Engineer: The target is an alphaproteobacterial HigA-family protein, the antidote half of a toxin-antitoxin pair, possibly shown as a single domain. Its sequence is: MAIKIHPSIHVHPGPWLKRQIVDPHGVNVKELARHFSVSRQNLSNVLNGHTGLTADMAIRFEKAFGLKAETLMRMQGAYDLAQARGHEDEIKVTALATAA
The binder is an 82-residue minibinder, and this starting design is the first baseline: SEEFKKKLEELKEKLKKGEKPKDILEEFEKLLEEYPFSYKMKLVLSYVREIKKIENDEDIETSLDIALDWALDVYEEYKKNQ

Here is the predicted structure of the unmutated complex.
């Protein structure tokens, strides 16, 4: 599977967290996963953008690094919405009549 | 510091009024570069720079709103700890 991340389309919070928080801190993924009490694969999938950031994981980052979980979840929501917009034509729903 | 908050709130108002998100984003980046208060504000700036790479205005608007709110939260936290 070829993963193509187009920087002009969407900001995925996972890769952003890796580049701006985890890597500069110097903790490796194995050590951070142990600190978080999650599997290395789970954390790695989030940080490389293969899976979305869950609320539990957002709270882990909040406790470890001081970023508000609410901010991280809004970033994830923005990413998810942008992805859905990318295939909006496949979401076939018509407007309901407005209340008069 | 009061100037930062005032300018930040002006940018939030411009977004609500439907001014062009890319122009607001550029103003916001310049504001953040002018006031590098803390590590957390530098994180906001990094997120803003990622937003600049987005081509779709709808995606920019949502992420910009998040970043503006986040900057205000970081500023309020910074002020509280002075």
């Amino acid at each position: 599977m070829a993963i193509k991340i187009h920087p002009s389309i969407h900001v995925h919070p996972g890769p952003w967290l890796k580049r701006q928080i985890v890597d500069p801190h110097g903790v490796n993924v194995k050590e951070l996963a142990r600190h978080f009490s999650v599997s290395r694969q789970n954390l790695s999938n989030v940080l490389n953008g293969h899976t979305g950031l869950t609320a539990d994981m957002a709270i882990r980052f909040e406790k470890a690094f001081g970023l508000k979980a609410e901010t991280l979840m809004r970033m994830q929501g923005a990413y998810d919405l942008a992805q859905a917009r990318g295939h909006e034509d496949e979401i076939k729903v018509t407007a309901l009549a407005t209340a008069a | 510091s009061e100037e930062f908050k005032k300018k930040l709130e002006e940018l939030k108002e411009k977004l609500k009024k439907g001014e062009k998100p890319k122009d607001i984003l550029e103003e916001f980046e310049k504001l953040l570069e002018e006031y590098p208060f803390s590590y957390k504000m530098k994180l906001v700036l990094s997120y803003v720079r990622e937003i600049k790479k987005i081509e779709n205005d709808e995606d920019i608007e949502t992420s910009l709103d998040i970043a503006l709110d986040w900057a205000l939260d970081v500023y309020e936290e910074y002020k509280k700890n002075q």
How does it sit?

Analyst: It lays its helices 3 and 4, and the loop between them, against the target. From helix 3, Leu43 packs on target Trp16, Gln20 and Ile21, Tyr47 reaches Val11, Trp16 and Met75, and Glu50 forms a salt bridge with Arg19. From helix 4, Trp70 covers Trp16, Thr71 and Met75, while Asp65 and Asp69 pair with Arg74, and Asp73 with Lys68. Everything here, structures and binding effects alike, is a computational prediction; nothing is measured.

Engineer: Take Glu50→Asp/Thr62→Ala first. Glu50 packs on target Val11 and pairs with Arg19; Thr62, on helix 4, packs on Ala78. What happens?

Analyst: Predicted affinity is essentially unchanged, so the baseline stays. Asp50 keeps both contacts, and Ala62 only grazes Ala78. Asp carries the same negative charge as Glu, which probably explains why Arg19 is still satisfied.

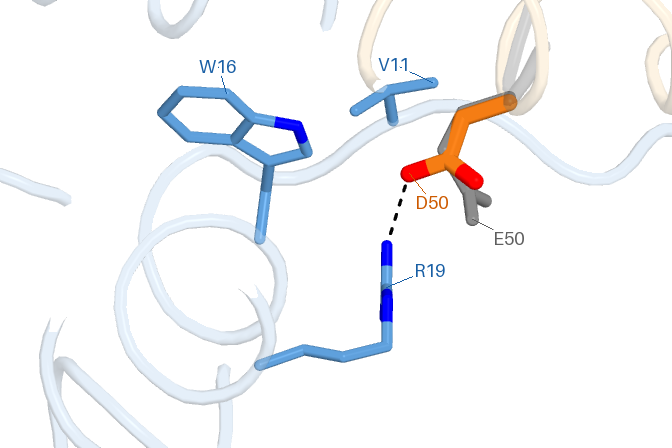
Glu50→Asp beside target residues Val11, Trp16 and Arg19, with the old side chain in gray, the new one in orange and the target in blue. In every panel, a dashed line is a polar contact in that particular model; the discussion ignores those that don't recur across predictions.

Engineer: Next is Lys40→His/Ile54→His. Lys40, on helix 3, packs on target Gly66 and hydrogen-bonds to its backbone. Ile54, in the loop, packs on Ile9.

Analyst: This design performs on a par with the baseline in silico and is not carried forward. His40 still packs on Gly66 but loses the hydrogen bond. At 54, a backbone-to-backbone hydrogen bond with Ile9 replaces the side-chain packing, and neighboring Glu55 now hydrogen-bonds to His10. These gains and losses may offset one another.

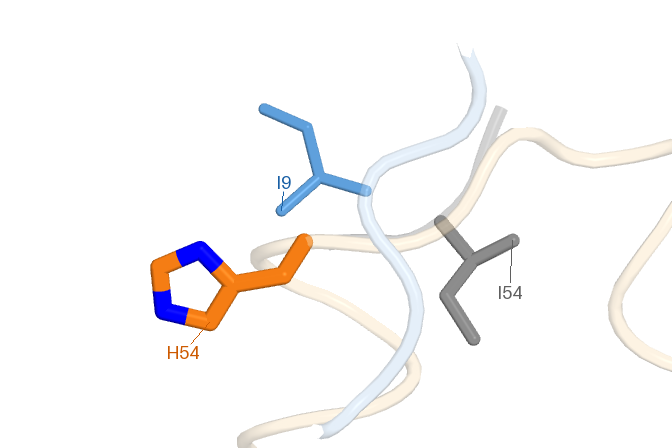
Ile54→His near target Ile9, with the old binder laid onto the new pose.

Engineer: And Asp59→Ser/Thr62→Ile, both on helix 4? Asp59 only skims target His10, and Thr62 packs on Ala78.

Analyst: Computed binding holds level, and the baseline remains. Ser59 touches His10 and Ala82 lightly, while Ile62 packs on Ala78 as Thr62 does. Ile offers more greasy surface, but it reaches no additional target residue, which fits the flat result.

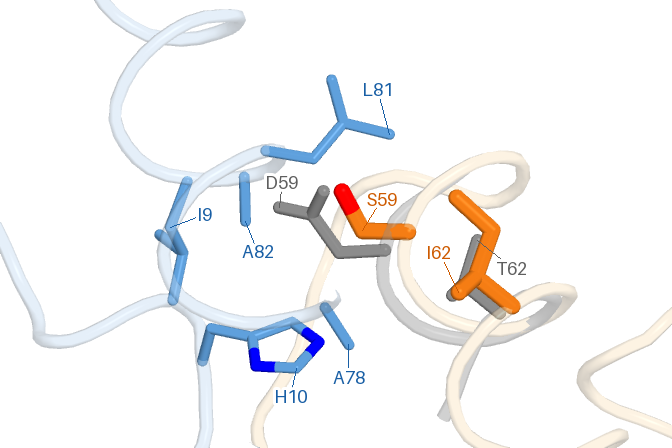
Asp59→Ser and Thr62→Ile, drawn with target residues Ile9, His10, Ala78, Leu81 and Ala82.

Engineer: Now Glu55→Leu/Asp73→Lys. Glu55, in the loop, has no steady target contact, whereas Asp73, near the end of helix 4, forms a salt bridge with target Lys68.

Analyst: Predicted affinity decreases, so this design is dropped. Leu55 finds only a faint touch on Ile9, and Lys73 has no steady contact. A positive side chain cannot replace the salt bridge to a positive lysine, a likely cause, though the paired mutations leave the blame unassigned.

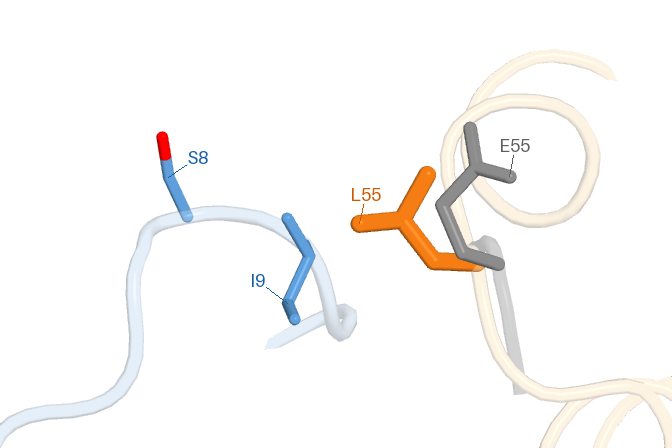
Glu55→Leu near target residues Ser8 and Ile9.

Engineer: Lys40→Phe comes alone. It trades the charged side chain at Gly66 for an aromatic one.

Analyst: No real change is predicted, and the baseline stands. Phe40 packs on Gly66 without the backbone hydrogen bond. Elsewhere, Glu55 packs on Pro7 and Trp70 on Leu67, but Ile66 loses Met75. The retained packing may make up for the missing hydrogen bond.

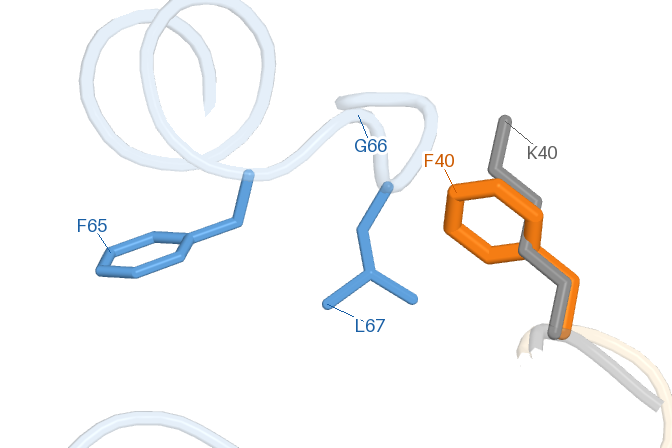
Lys40→Phe at target residues Phe65, Gly66 and Leu67.

Engineer: What about Lys40→Gln, which is polar but uncharged at the same spot?

Analyst: It neither outperforms nor underperforms the baseline in silico, so nothing is carried over. Gln40 keeps the hydrogen bond to the Gly66 backbone but gives up the packing, the reverse of Phe40. Apparently neither contact is decisive by itself.

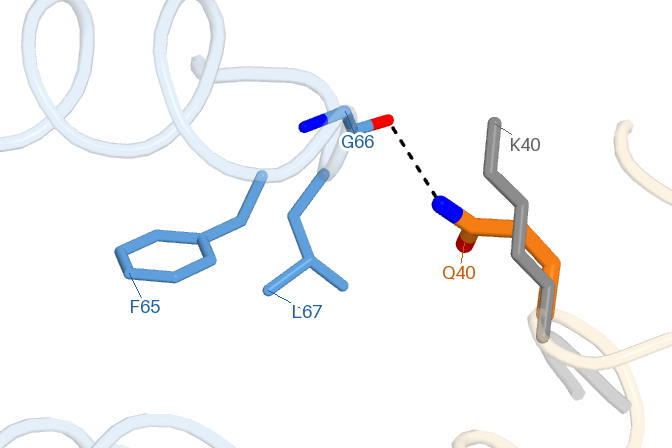
Lys40→Gln at target residues Phe65, Gly66 and Leu67.

Engineer: Back to the loop for Glu55→Thr. In the baseline, Glu55 has no steady partner on the target.

Analyst: Computed binding stays where it is, as does the baseline. Thr55 just brushes Ser8. With little contact before or after, there is little for this mutation to alter.

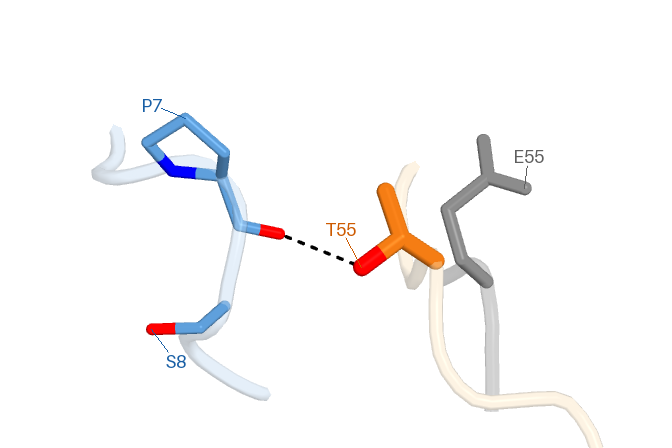
Glu55→Thr near target residues Pro7 and Ser8.

Engineer: Then Ser46→Met/Trp70→Asn. Ser46, on helix 3, hydrogen-bonds to target Trp16 and packs on Gln20; Trp70 packs on Trp16, Thr71 and Met75.

Analyst: This design is expected to reduce affinity severely, and it is rejected. The predicted pose is too uncertain to read new contacts from. Replacing a large aromatic with small, polar Asn probably sacrifices hydrophobic packing, but Ser46→Met could contribute too.

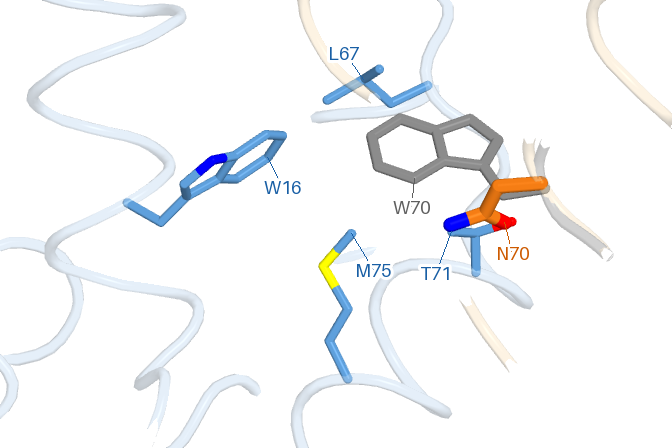
Trp70→Asn at target residues Trp16, Leu67, Thr71 and Met75, with the variant laid onto the earlier design's pose.

Engineer: Glu50→Asp on its own, then. Glu50 contacts target Val11 and Arg19.

Analyst: Predicted affinity barely moves, so the baseline is kept. Asp50 retains the Arg19 salt bridge but loses its packing on Val11. The preserved charge pairing seems to be enough to hold the prediction steady.

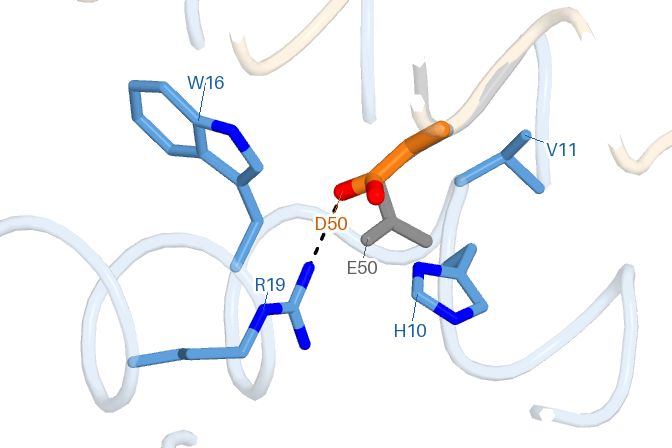
Glu50→Asp, made alone, near target residues His10, Val11, Trp16 and Arg19.

Engineer: Trp70→Phe keeps an aromatic ring on helix 4 but makes it smaller. Trp70 still rests on Trp16, Thr71 and Met75.

Analyst: Here computed binding goes up, and Phe70 becomes part of the new baseline. It keeps all three contacts and adds Leu67. Tyr39 also gains a hydrogen bond to the Gln20 backbone, and Asp73 now packs on Lys68. A smaller aromatic side chain probably suits this hydrophobic pocket better.

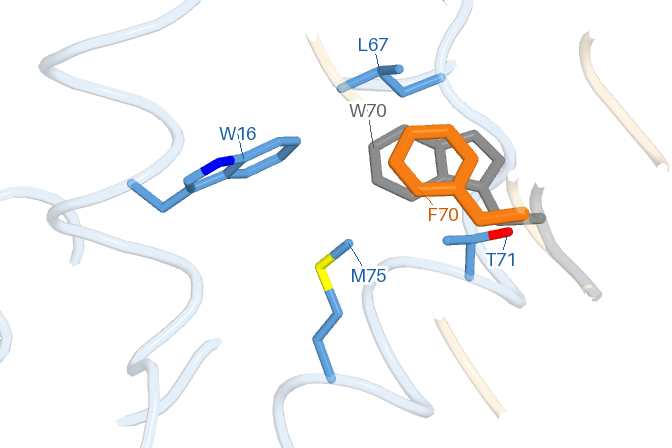
Trp70→Phe at target residues Trp16, Leu67, Thr71 and Met75.

Engineer: With Phe70 in place, Glu50→Asp comes up again. Glu50 still packs on Val11 and pairs with Arg19.

Analyst: Once more, the prediction shows no meaningful difference, and the Phe70 baseline continues. Asp50 preserves both contacts. As before, matching charge is the likely reason the swap is tolerated.

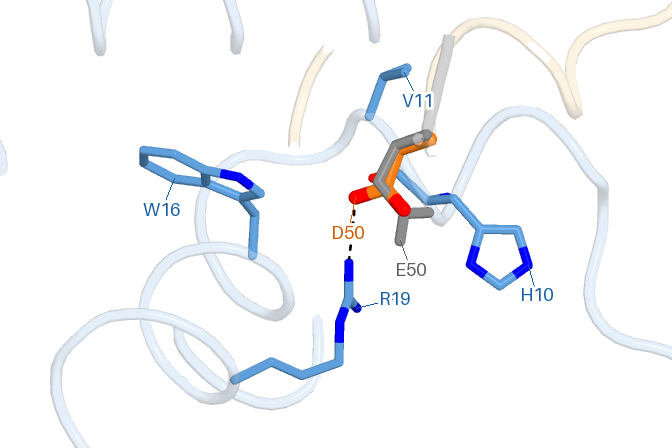
Glu50→Asp in the Phe70 background, with target residues His10, Val11, Trp16 and Arg19.

Engineer: Consider Leu43→His. Leu43 sits on helix 3 against target Trp16, Gln20 and Ile21.

Analyst: The design underperforms the baseline by a wide margin in silico and is discarded. His43 keeps Trp16 and Ile21 but loses Gln20. The Tyr39 hydrogen bond to Gln20 disappears, although Ser46 gains one to the same residue. A more polar side chain is probably a poor substitute for Leu on this largely greasy surface.

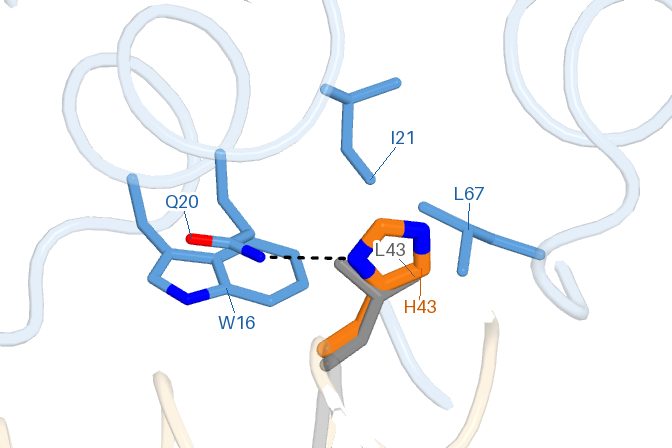
Leu43→His at target residues Trp16, Gln20, Ile21 and Leu67.

Engineer: Lys40→Glu reverses the charge at Gly66, where Lys40 currently hydrogen-bonds to the backbone.

Analyst: Predicted affinity falls, though not drastically, and the baseline is unchanged. Glu40 has no steady target contact. The lost hydrogen bond cannot be the whole story, since His40 and Phe40 also lack it without a predicted penalty. The negative charge is the likelier problem, but the contacts don't show what it disturbs.

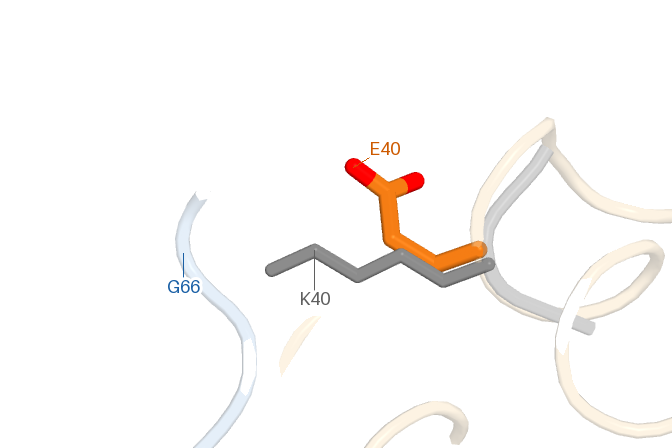
Lys40→Glu near target Gly66.

Engineer: Asp59→Gln/Phe70→Asn is next. Asp59 packs on His10, and Phe70 on Trp16, Leu67, Thr71 and Met75.

Analyst: A large loss of affinity is expected, so neither mutation is kept. Gln59 moves to Ala82, while Asn70 retains only Thr71. Ile54 gains Val11, but Tyr39 loses its hydrogen bond to Gln20 and Asp73 its packing on Lys68. The shrunken hydrophobic contact at 70 is a plausible main cause, though the pairing prevents certainty.

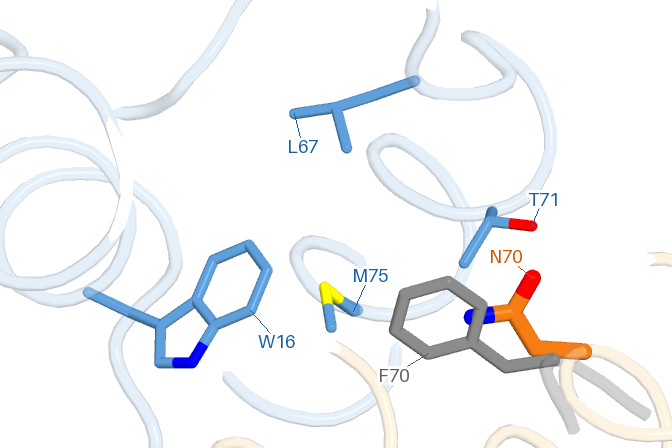
Phe70→Asn at target residues Trp16, Leu67, Thr71 and Met75.

Engineer: Does Leu43→Lys behave differently from His43? Leu43 still covers Trp16, Gln20 and Ile21.

Analyst: Computed binding again drops sharply, and the baseline holds. Yet Lys43 keeps all three packing contacts and gains a hydrogen bond to the Gln20 backbone, while Tyr39 loses its own. Contact counting therefore misses the problem; placing a charge against a mostly hydrophobic patch is the probable cost.

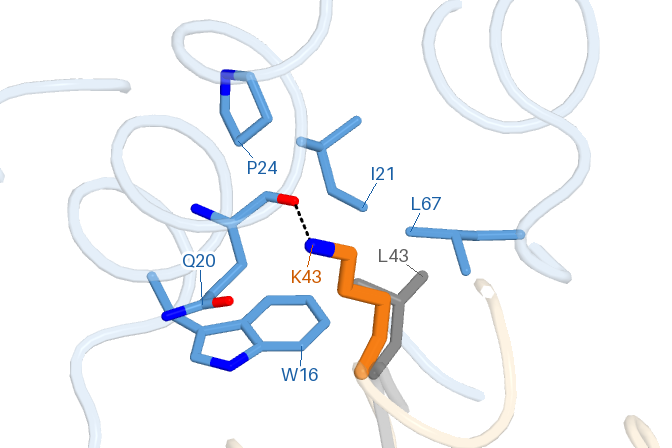
Leu43→Lys at target residues Trp16, Gln20, Ile21, Pro24 and Leu67.

Engineer: Now Ile54→Met/Ile66→Val. Ile54, in the loop, packs on Ile9 and His10; Ile66, on helix 4, packs on Arg74 and Met75.

Analyst: This design outperforms the baseline in silico, so Met54 and Val66 both join Phe70. Met54 shifts to Val11, and Val66 keeps Arg74 and Met75. Leu43 adds Leu67, and Glu58 forms a salt bridge with Arg85, while Asp59 loses His10. That new charge pairing may help, but the two mutations' shares can't be separated.

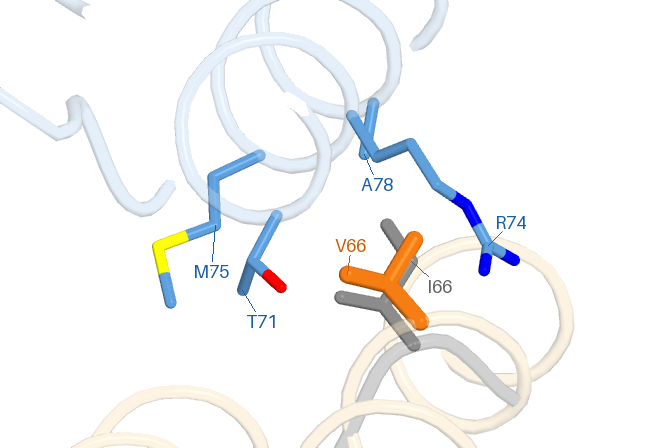
Ile66→Val at target residues Thr71, Arg74, Met75 and Ala78.

Engineer: Finally, Tyr39→Arg/Phe70→Ile. Tyr39 hydrogen-bonds to the Gln20 backbone, and Phe70 packs on Trp16, Leu67, Thr71 and Met75.

Analyst: Predicted affinity decreases greatly, and the baseline is retained. The modelled pose is not reliable enough to describe contacts. Ile70 is hydrophobic but not aromatic, so losing the ring may matter; the change at Tyr39 is an equally open suspect.

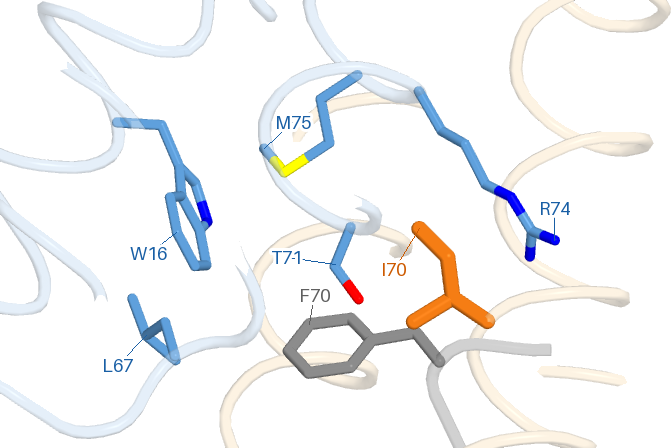
Phe70→Ile at target residues Trp16, Leu67, Thr71, Arg74 and Met75.

Engineer: So which design finishes on top?

Analyst: The one carrying Trp70→Phe, Ile54→Met and Ile66→Val, with a large predicted gain over the starting design. Its sequence is: SEEFKKKLEELKEKLKKGEKPKDILEEFEKLLEEYPFSYKMKLVLSYVREIKKMENDEDIETSLDVALDFALDVYEEYKKNQ

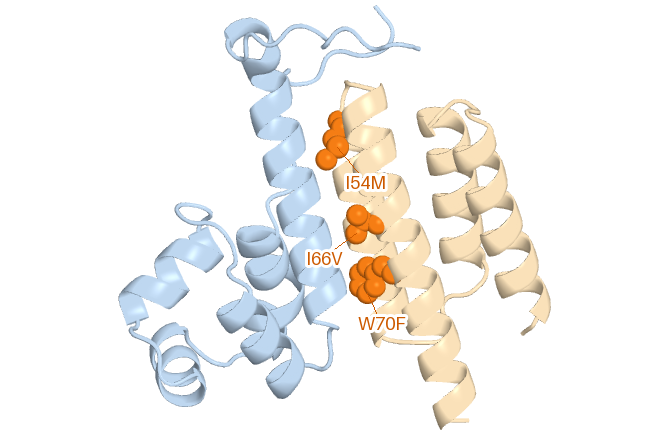
The whole final complex, with the target in pale blue, the binder in pale orange and the side chains that differ from the start as orange spheres.

Engineer: What does this target want from a binder?

Analyst: The predictions favor a greasy center framed by acids. Position 43 needs Leu against Trp16, Gln20, Ile21 and Leu67; His and Lys each bring a large predicted loss on their own. Position 70 favors an aromatic, with Phe ahead of Trp. Asn and Ile fare badly there, but always alongside a second mutation.

Around that center, position 50 wants an acid facing Arg19, and Glu and Asp serve equally well. Asp65 and Asp69 face Arg74 and were never varied. Keeping Asp73 opposite Lys68 looks prudent, though Lys73 was tested only with Leu55. Met54 and Val66 are favored as a pair, with Glu58 pairing with Arg85 in that design.

Position 40 is forgiving: Lys, His, Phe and Gln come out alike, and only Glu is disfavored. Position 62 accepts Thr, Ala or Ile in the pairs tested, so it offers little leverage. Tyr39 and Ser46 make hydrogen bonds worth keeping, but their own importance remains unresolved. Above all, avoid polar or charged side chains at 43, and be wary of giving up the aromatic at 70.